A loop proline in the target, a gamma-glutamylcyclotransferase family protein from Hypsibius exemplaris, offered its ring as a packing surface for an 81-residue minibinder. Structures and effects on binding were all predicted by computer, and none was measured.

Target: MGRHLVFVYGTLKAGEPNHEEFLQPPHDAVFIGKGATVERFPLVIASRYNIPFVLDAVGQGNRVQGEVYEVDDNTLADLDELEEHPEYYERRQTRIELFNPSATVLECGMYFLHGFHEKLLTLPRYDNYSSAGAHGLPYRLRDDRVPDPLHPYSTIDDVKKDIV

Starting binder: DEKFILRIIFYLKRFRRALFQFRFIKSRSKEKLISLYIEFIEMVKSGSFTEEIVEEFRDEFRKLKKKLKKDIKKIKKKQEQ

Backbone model:
């Protein structure tokens, strides 16, 4: 019976497409606060599905804004399955500074895209993600994605450097 | 209770999404995923479920998804030849 702090920056944020399914009942998740990463990372929108990714490239980009939740073991396991950790994203403990109260720093699990194609570093970098943002790259819901037998795992092909 | 029923509904949605995602894959792992889903449906219909049984289905579902992703890698390797 464990409790874990997780920091979400993309589609899991309140009002974003995956929030209700993973961070509301029946999942045991308690909102702690909004904040930003202490370190800088590139937050980009990539793949044909317009997925937000924080790239595993510390010191580049922006302090990434998001939300901290406290979750149980079952919720963390379901989040890891959604993010395909560790194969697709790697979850690492990351320092998050809360906006309120300010200067409070928490160690939170955060999902990073590793092994990414270097071309992703040339994409626009954001400090805050909204699926309805002015970027013009609307997120494609999982239920709306039609499988392609000729190009399985097309998201991986779009973003990962090495599939061998 | 109501929370437990919502968990069953959550995993039913996960199963259905996986069956759709992998519908073109032909493998032993795919056949096992279909069989597991049918068993899960029968367990729900009969009302013969406990927390432990649902967790066993969840764990086996996750194992099969990992195997299906490996099946995708094999298909990609053949397409590269």
């Amino acid at each position: 019976m464990g409790r874990h702090l997780v920091f979400v920056y993309g589609t899991l944020k309140a009002g974003e497409p995956n929030h209700e399914e993973f961070l509301q009942p029946p999942h045991d998740a308690v909102f702690i606060g909004k904040g930003a990463t202490v370190e800088r990372f590139p937050l980009v929108i990539a793949s044909r599905y317009n997925i937000p990714f924080v790239l595993d490239a510390v010191g580049q980009g922006n302090r990434v804004q998001g939300e901290v939740y406290e979750v149980d073991d079952n919720t963390l396991a379901d989040l890891d399955e959604l993010e395909e950790h560790p194969e697709y994203y790697e979850r690492r403990q990351t320092r998050i500074e809360l906006f309120n109260p300010s200067a409070t720093v928490l160690e939170c699990g955060m999902y990073f895209l590793h092994g990414f194609h270097e071309k992703l570093l040339t994409l626009p970098r954001y400090d805050n993600y909204s699926s309805a943002g002015a970027h013009g790259l609307p997120y494609r819901l999982r239920d709306d994605r039609v499988p392609d037998p000729l190009h399985p795992y097309s998201t991986i092909d779009d973003v990962k450097k090495d599939i061998v | 209770d109501e929370k437990f029923i919502l968990r069953i509904i959550f995993y039913l949605k996960r199963f259905r999404r996986a069956l759709f995602q992998f519908r073109f894959i032909k493998s032993r792992s795919k056949e096992k995923l279909i069989s597991l889903y049918i068993e899960f449906i029968e367990m729900v219909k009969s009302g013969s479920f406990t927390e432990e049984i649902v967790e066993e289905f969840r764990d086996e579902f996750r194992k099969l998804k990992k195997k299906l992703k490996k099946d995708i890698k094999k298909i990609k390797k053949k397409q590269e030849q």

Initially, Lys3, Leu6 and Arg7 of the binder's first helix surrounded that proline, Pro26. Binder Phe10 lay against target Glu21, Phe22, His27 and Asp78, while binder Phe20, Arg23 and Phe24 covered target Pro147. Basic side chains from the first and third helices paired with the target's acidic residues. Every mutation was made in the binder, on the running best.

In round 1, predicted binding for Arg14→Ile was stronger than for the starting design. This first-helix position gave up a salt bridge to target Glu81 and only grazed target Phe22. However, binder Arg62 now paired with Glu81, Arg17 packed on target Arg142, and Glu55 hydrogen-bonded to target Asn74, suggesting an indirect benefit through other side chains. Ile14 was carried forward.

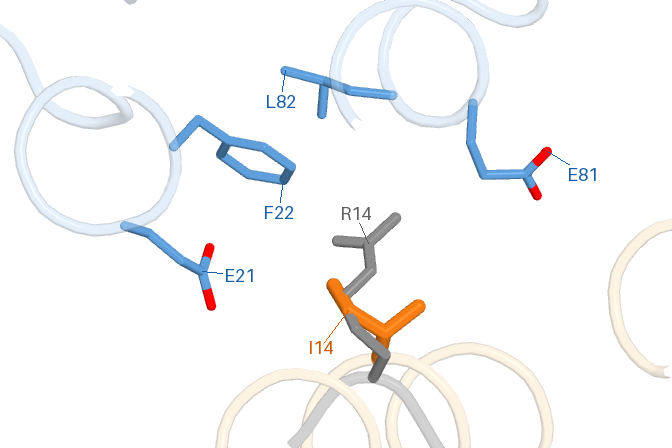
Arg14→Ile near target Glu21, Phe22, Glu81 and Leu82, with the old side chain gray, the new one orange and target residues blue. Here and below, any dashes link polar atoms that lie close in one sampled model; the discussion ignores those that don't recur across predictions.

After Arg7→Tyr/Arg58→Gln in round 2, computed affinity was sharply reduced. Arg7 had packed on target Pro26, and Arg58, in the third helix, had hydrogen-bonded to target Asn74. The variant could not be placed reliably, and neither mutation could be singled out. Both were discarded.

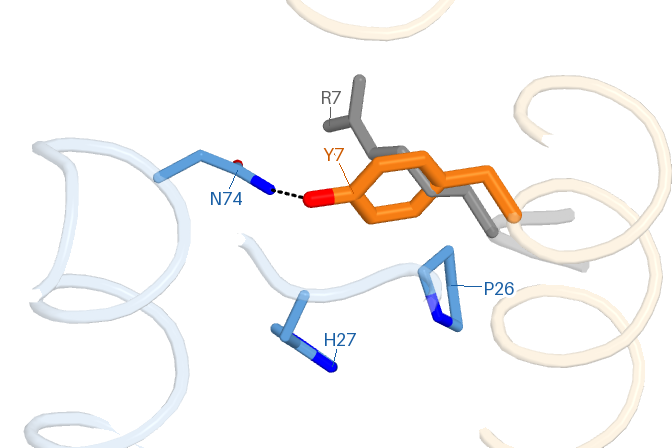
Arg7→Tyr with target Pro26, His27 and Asn74.

Round 3 introduced Ile14→Met, a change predicted to reduce affinity. Methionine brushed target Glu21 as well as Phe22, but binder Arg17 no longer packed on target Arg142. Compact, branched isoleucine may support that neighboring contact better than the longer, more flexible methionine or arginine, and it was retained.

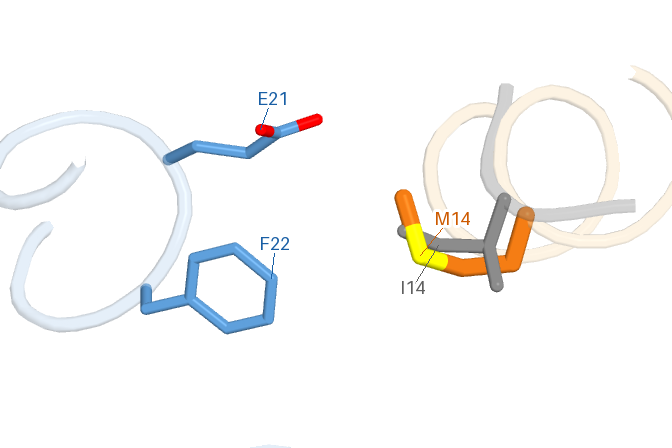
Ile14→Met beside target Glu21 and Phe22.

When Lys77→Arg was modeled in round 4, the complex was essentially unaffected. Neither side chain, near the end of the third helix, made lasting contact with the target, and the charge was conserved. The running best stood.

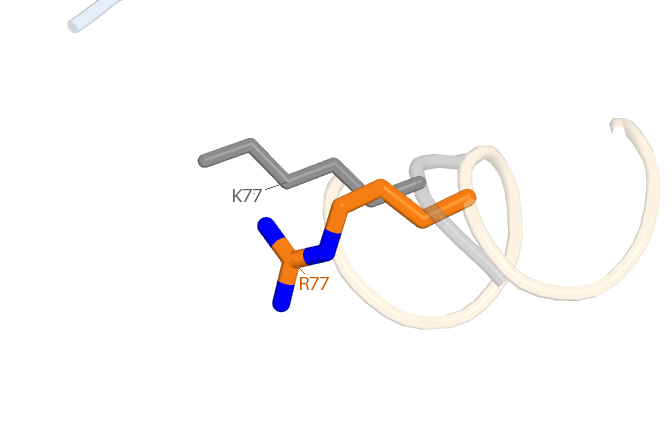
Lys77→Arg, with no target residue close enough to draw.

For Lys3→Arg/Leu6→Ile in round 5, predicted binding was far weaker than for the running best. Both original residues had packed on target Pro26, and the variant had no dependable binding position. Although both mutations were conservative, fitting around the proline ring may demand particular side-chain shapes. The pair was dropped.

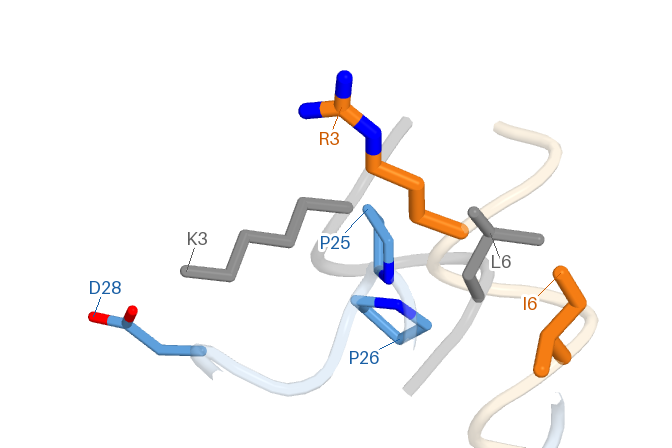
Leu6→Ile and Lys3→Arg near target Pro25, Pro26 and Asp28.

With Phe10→Lys/Phe24→Leu/Lys69→Arg in round 6, computed affinity fell steeply, and the binder's placement became uncertain. Phe10 had filled the patch around target Phe22 and His27, and Phe24, in a loop, had rested on target Pro149. Lys69, in the third helix, had paired with target Glu84 and packed on Tyr153. Losing the aromatic rings was a plausible but unisolated cause, and the variant was set aside.

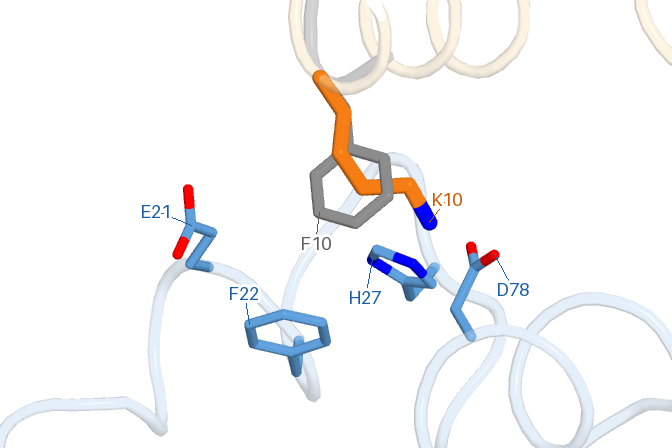
Phe10→Lys, laid onto the earlier design's pose, with target Glu21, Phe22, His27 and Asp78.

Round 7 combined Lys69→Arg/Lys73→Ile/Lys77→Arg, which was predicted to enhance affinity. Arg69 kept the salt bridge to target Glu84 and packed on it in place of Tyr153. Where Lys73 had made no persistent contact, Ile73 formed a hydrophobic one with target Ile163, and Arg77 grazed the target's C-terminus. Binder Phe24, Ile25 and Lys66 also gained packing on target Asp148, Tyr153 and Glu87, respectively, although Lys76 lost its salt bridge to target Asp157. Ile73 was a likely contributor, but was never tested alone. All three mutations were carried forward.

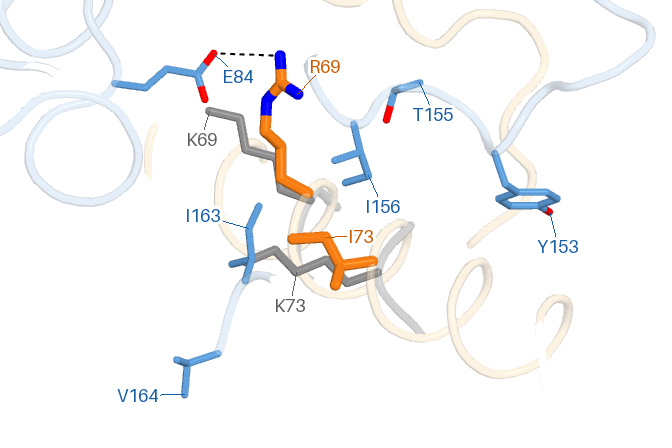
Lys69→Arg and Lys73→Ile with target Glu84, Tyr153, Thr155, Ile156, Ile163 and Val164.

When Tyr11→Arg was modeled in round 8, the complex was destabilized. In the first helix, tyrosine had both packed on and hydrogen-bonded to target Asp78. Arginine formed salt bridges with Asp78 and Glu81, but binder Lys65 lost its own to Glu81, and the new contacts of binder Phe24 and Ile25 disappeared. Despite some gains elsewhere, added charge apparently competed with existing pairs and did not replace the ring. Tyr11 stayed.

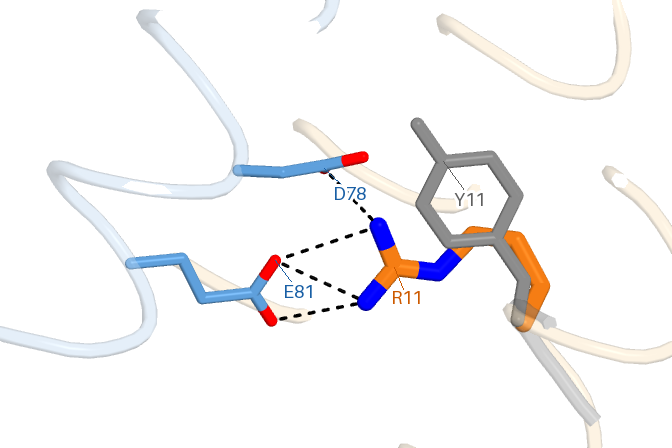
Tyr11→Arg facing target Asp78 and Glu81.

In round 9, binding for Arg17→Tyr was predicted to be much weaker than for the running best. From the first helix, Arg17 had bridged target Glu21 and Asp143 while packing on Arg142. A neutral ring cannot form those salt bridges, which probably explained why no reliable complex emerged. The mutation was rejected.

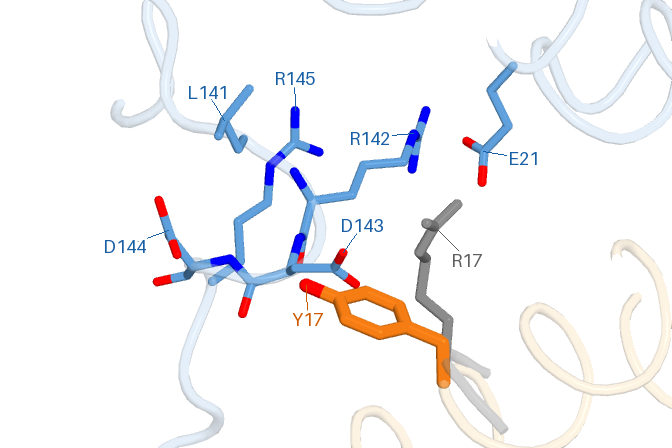
Arg17→Tyr, laid onto the earlier design's pose, near target Glu21, Arg142, Asp143 and Arg145.

After Arg17→Lys/Arg69→Asn in round 10, expected affinity was greatly reduced, with no trustworthy binding mode. Lysine kept the charge but lacked the broad guanidinium group that had spanned target Glu21 and Asp143, while asparagine could not form a salt bridge to target Glu84. Either loss might have been responsible, and both arginines were retained.

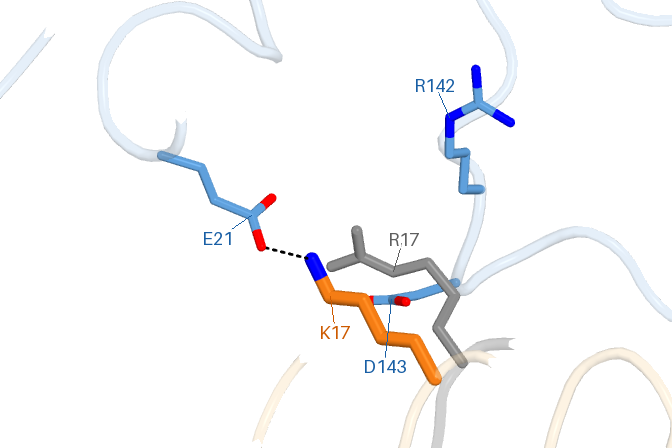
Arg17→Lys with target Glu21, Arg142 and Asp143.

Round 11 tested Arg7→Phe, a change predicted to reduce affinity severely. Arg7 had packed on target Pro26, and the variant's position was unresolved. Aromatic rings often stack well on proline, but this site seemed to prefer a flexible, charged chain, consistent with the tyrosine variant of round 2. Arg7 remained.

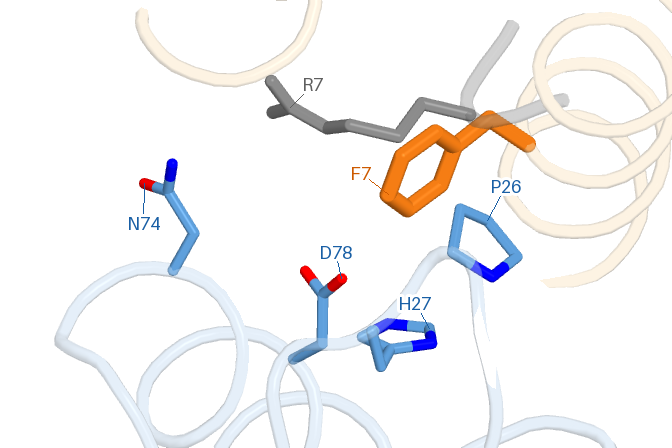
Arg7→Phe near target Pro26, His27, Asn74 and Asp78.

When Ile75→Leu was modeled in round 12, the stability of the complex was about the same. This third-helix position lost its packing on target Tyr153, while binder Lys76 regained its salt bridge to target Asp157. The two effects may have canceled, and Ile75 was kept.

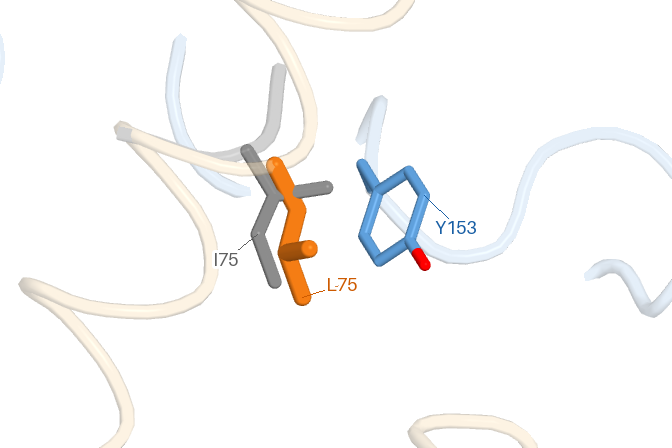
Ile75→Leu beside target Tyr153.

For Arg7→Phe/Phe20→Tyr/Gln79→Leu in round 13, computed binding was far below that of the running best, and the docking was unreliable. The original residues had, respectively, packed on target Pro26, packed on Pro147 and skimmed Tyr153. Because Arg7→Phe alone had a similar effect, little could be learned about the other two mutations. None was adopted.

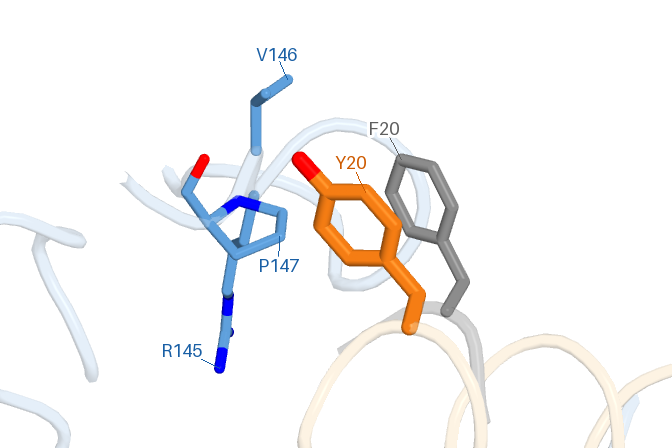
Phe20→Tyr, laid onto the earlier design's pose, with target Arg145, Val146 and Pro147.

Following Glu80→Asn in round 14, predicted affinity was practically unchanged. Neither residue held a contact from this position at the binder's C-terminal end, so the charge seemed to matter little. The running best stood.

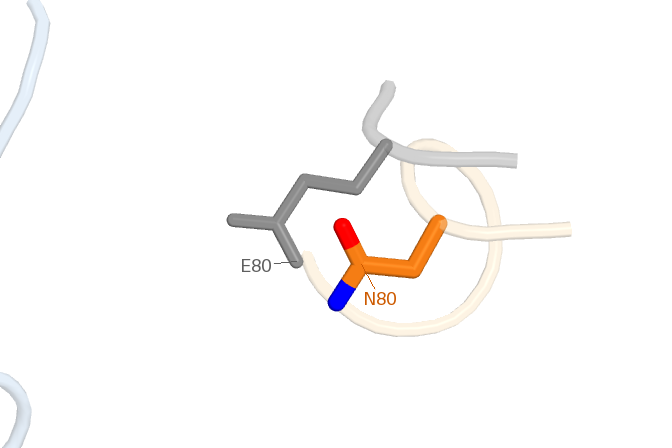
Glu80→Asn, with no target residue near enough to be shown.

Round 15 paired Gln21→Glu/Lys76→Gly, a combination predicted to enhance affinity. Binder position 21, in the first helix, only brushed target Pro147 before and after. Lys76 had grazed target Tyr153, Ser154 and Ile156, whereas Gly76 grazed Tyr153 and Thr155, and binder Gln79 now packed on Tyr153. Removing the lysine side chain may have let the helix settle closer, but the contributions were not separated. Both mutations were carried forward.

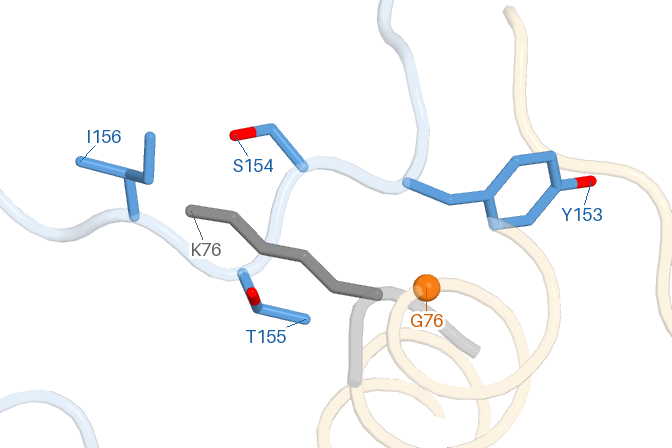
Lys76→Gly alongside target Tyr153, Ser154, Thr155 and Ile156.

When Glu55→Asn was modeled in round 16, the complex was stabilized. This third-helix residue traded a hydrogen bond to target Asn74 for a glancing contact, while binder Arg58 gained packing on target Ala77. The contacts did not fully explain the gain, though removing a negative charge near an acidic target helix may have helped. Asn55 joined the running best.

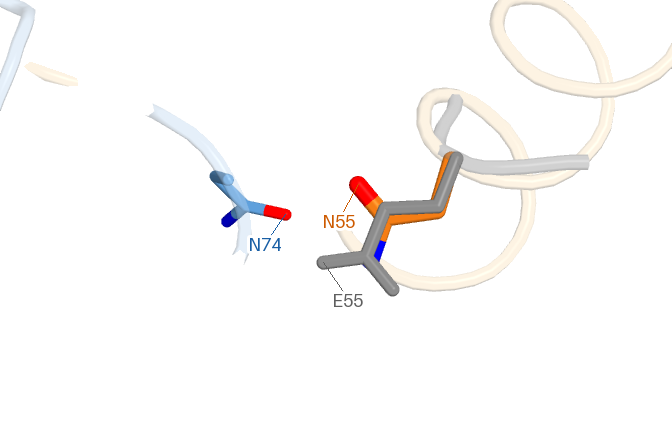
Glu55→Asn next to target Asn74.

In round 17, Arg7→Phe was tried on this updated design, and its predicted binding was again far weaker. Replacing the arginine that packed on target Pro26 once more left no credible arrangement of the complex. The gains elsewhere apparently could not compensate, and Arg7 was retained.

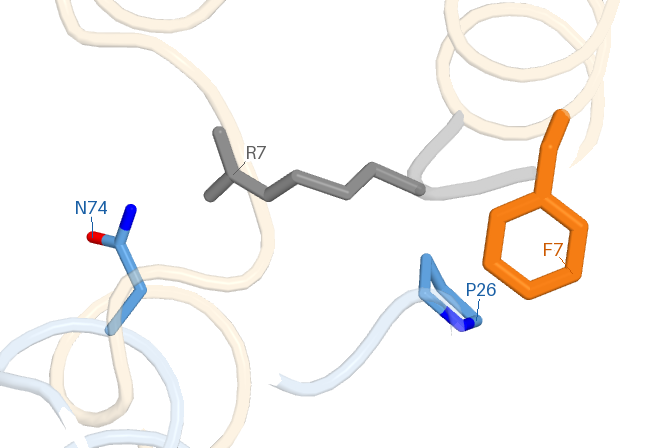
Arg7→Phe, laid onto the earlier design's pose, with target Pro26 and Asn74.

The best design overall came from round 16 and carried Arg14→Ile/Gln21→Glu/Glu55→Asn/Lys69→Arg/Lys73→Ile/Lys76→Gly/Lys77→Arg. Its interface was modeled with confidence, and its predicted binding was far stronger than at the start.

Final binder: DEKFILRIIFYLKIFRRALFEFRFIKSRSKEKLISLYIEFIEMVKSGSFTEEIVNEFRDEFRKLKKKLRKDIIKIGRKQEQ

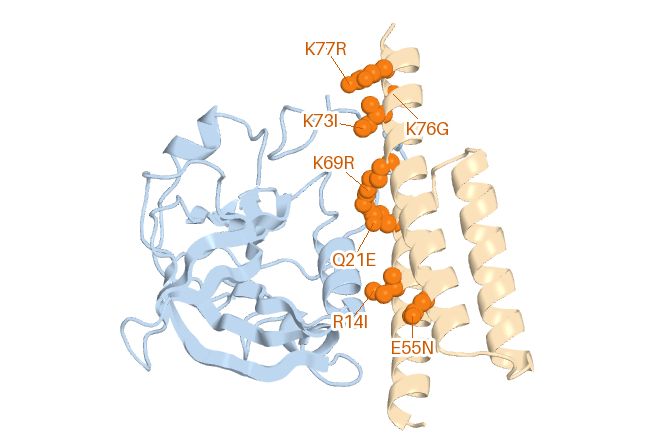
The whole final complex, with the target pale blue, the binder pale orange and side chains that differ from the start as orange spheres.

For this target, the predictions favored close packing on loop prolines together with well-placed positive charges. The clearest preferences in the binder were for arginine at position 7 against target Pro26, arginine at 17 between target Glu21 and Asp143, and tyrosine at 11 against target Asp78. Binder Lys3, Leu6, Phe10 and Phe24 also appeared worth preserving, although they were changed only in groups. Along the third helix, the favored design set basic residues at 62, 65, 66 and 69 against the target's acidic stretch from Asp80 to Glu87. Isoleucines at binder positions 25, 72 and 75 covered target Tyr153, and another at 73 met target Ile163.

At the margins, the predictions favored compact isoleucine at binder position 14, neutral asparagine at 55 and, as part of a pair with Glu21, glycine at 76. They argued against aromatic rings at 7 or 17, methionine at 14 and arginine at 11. Even on this acidic surface, an added salt bridge was not enough to improve predicted binding when established contacts were lost with it.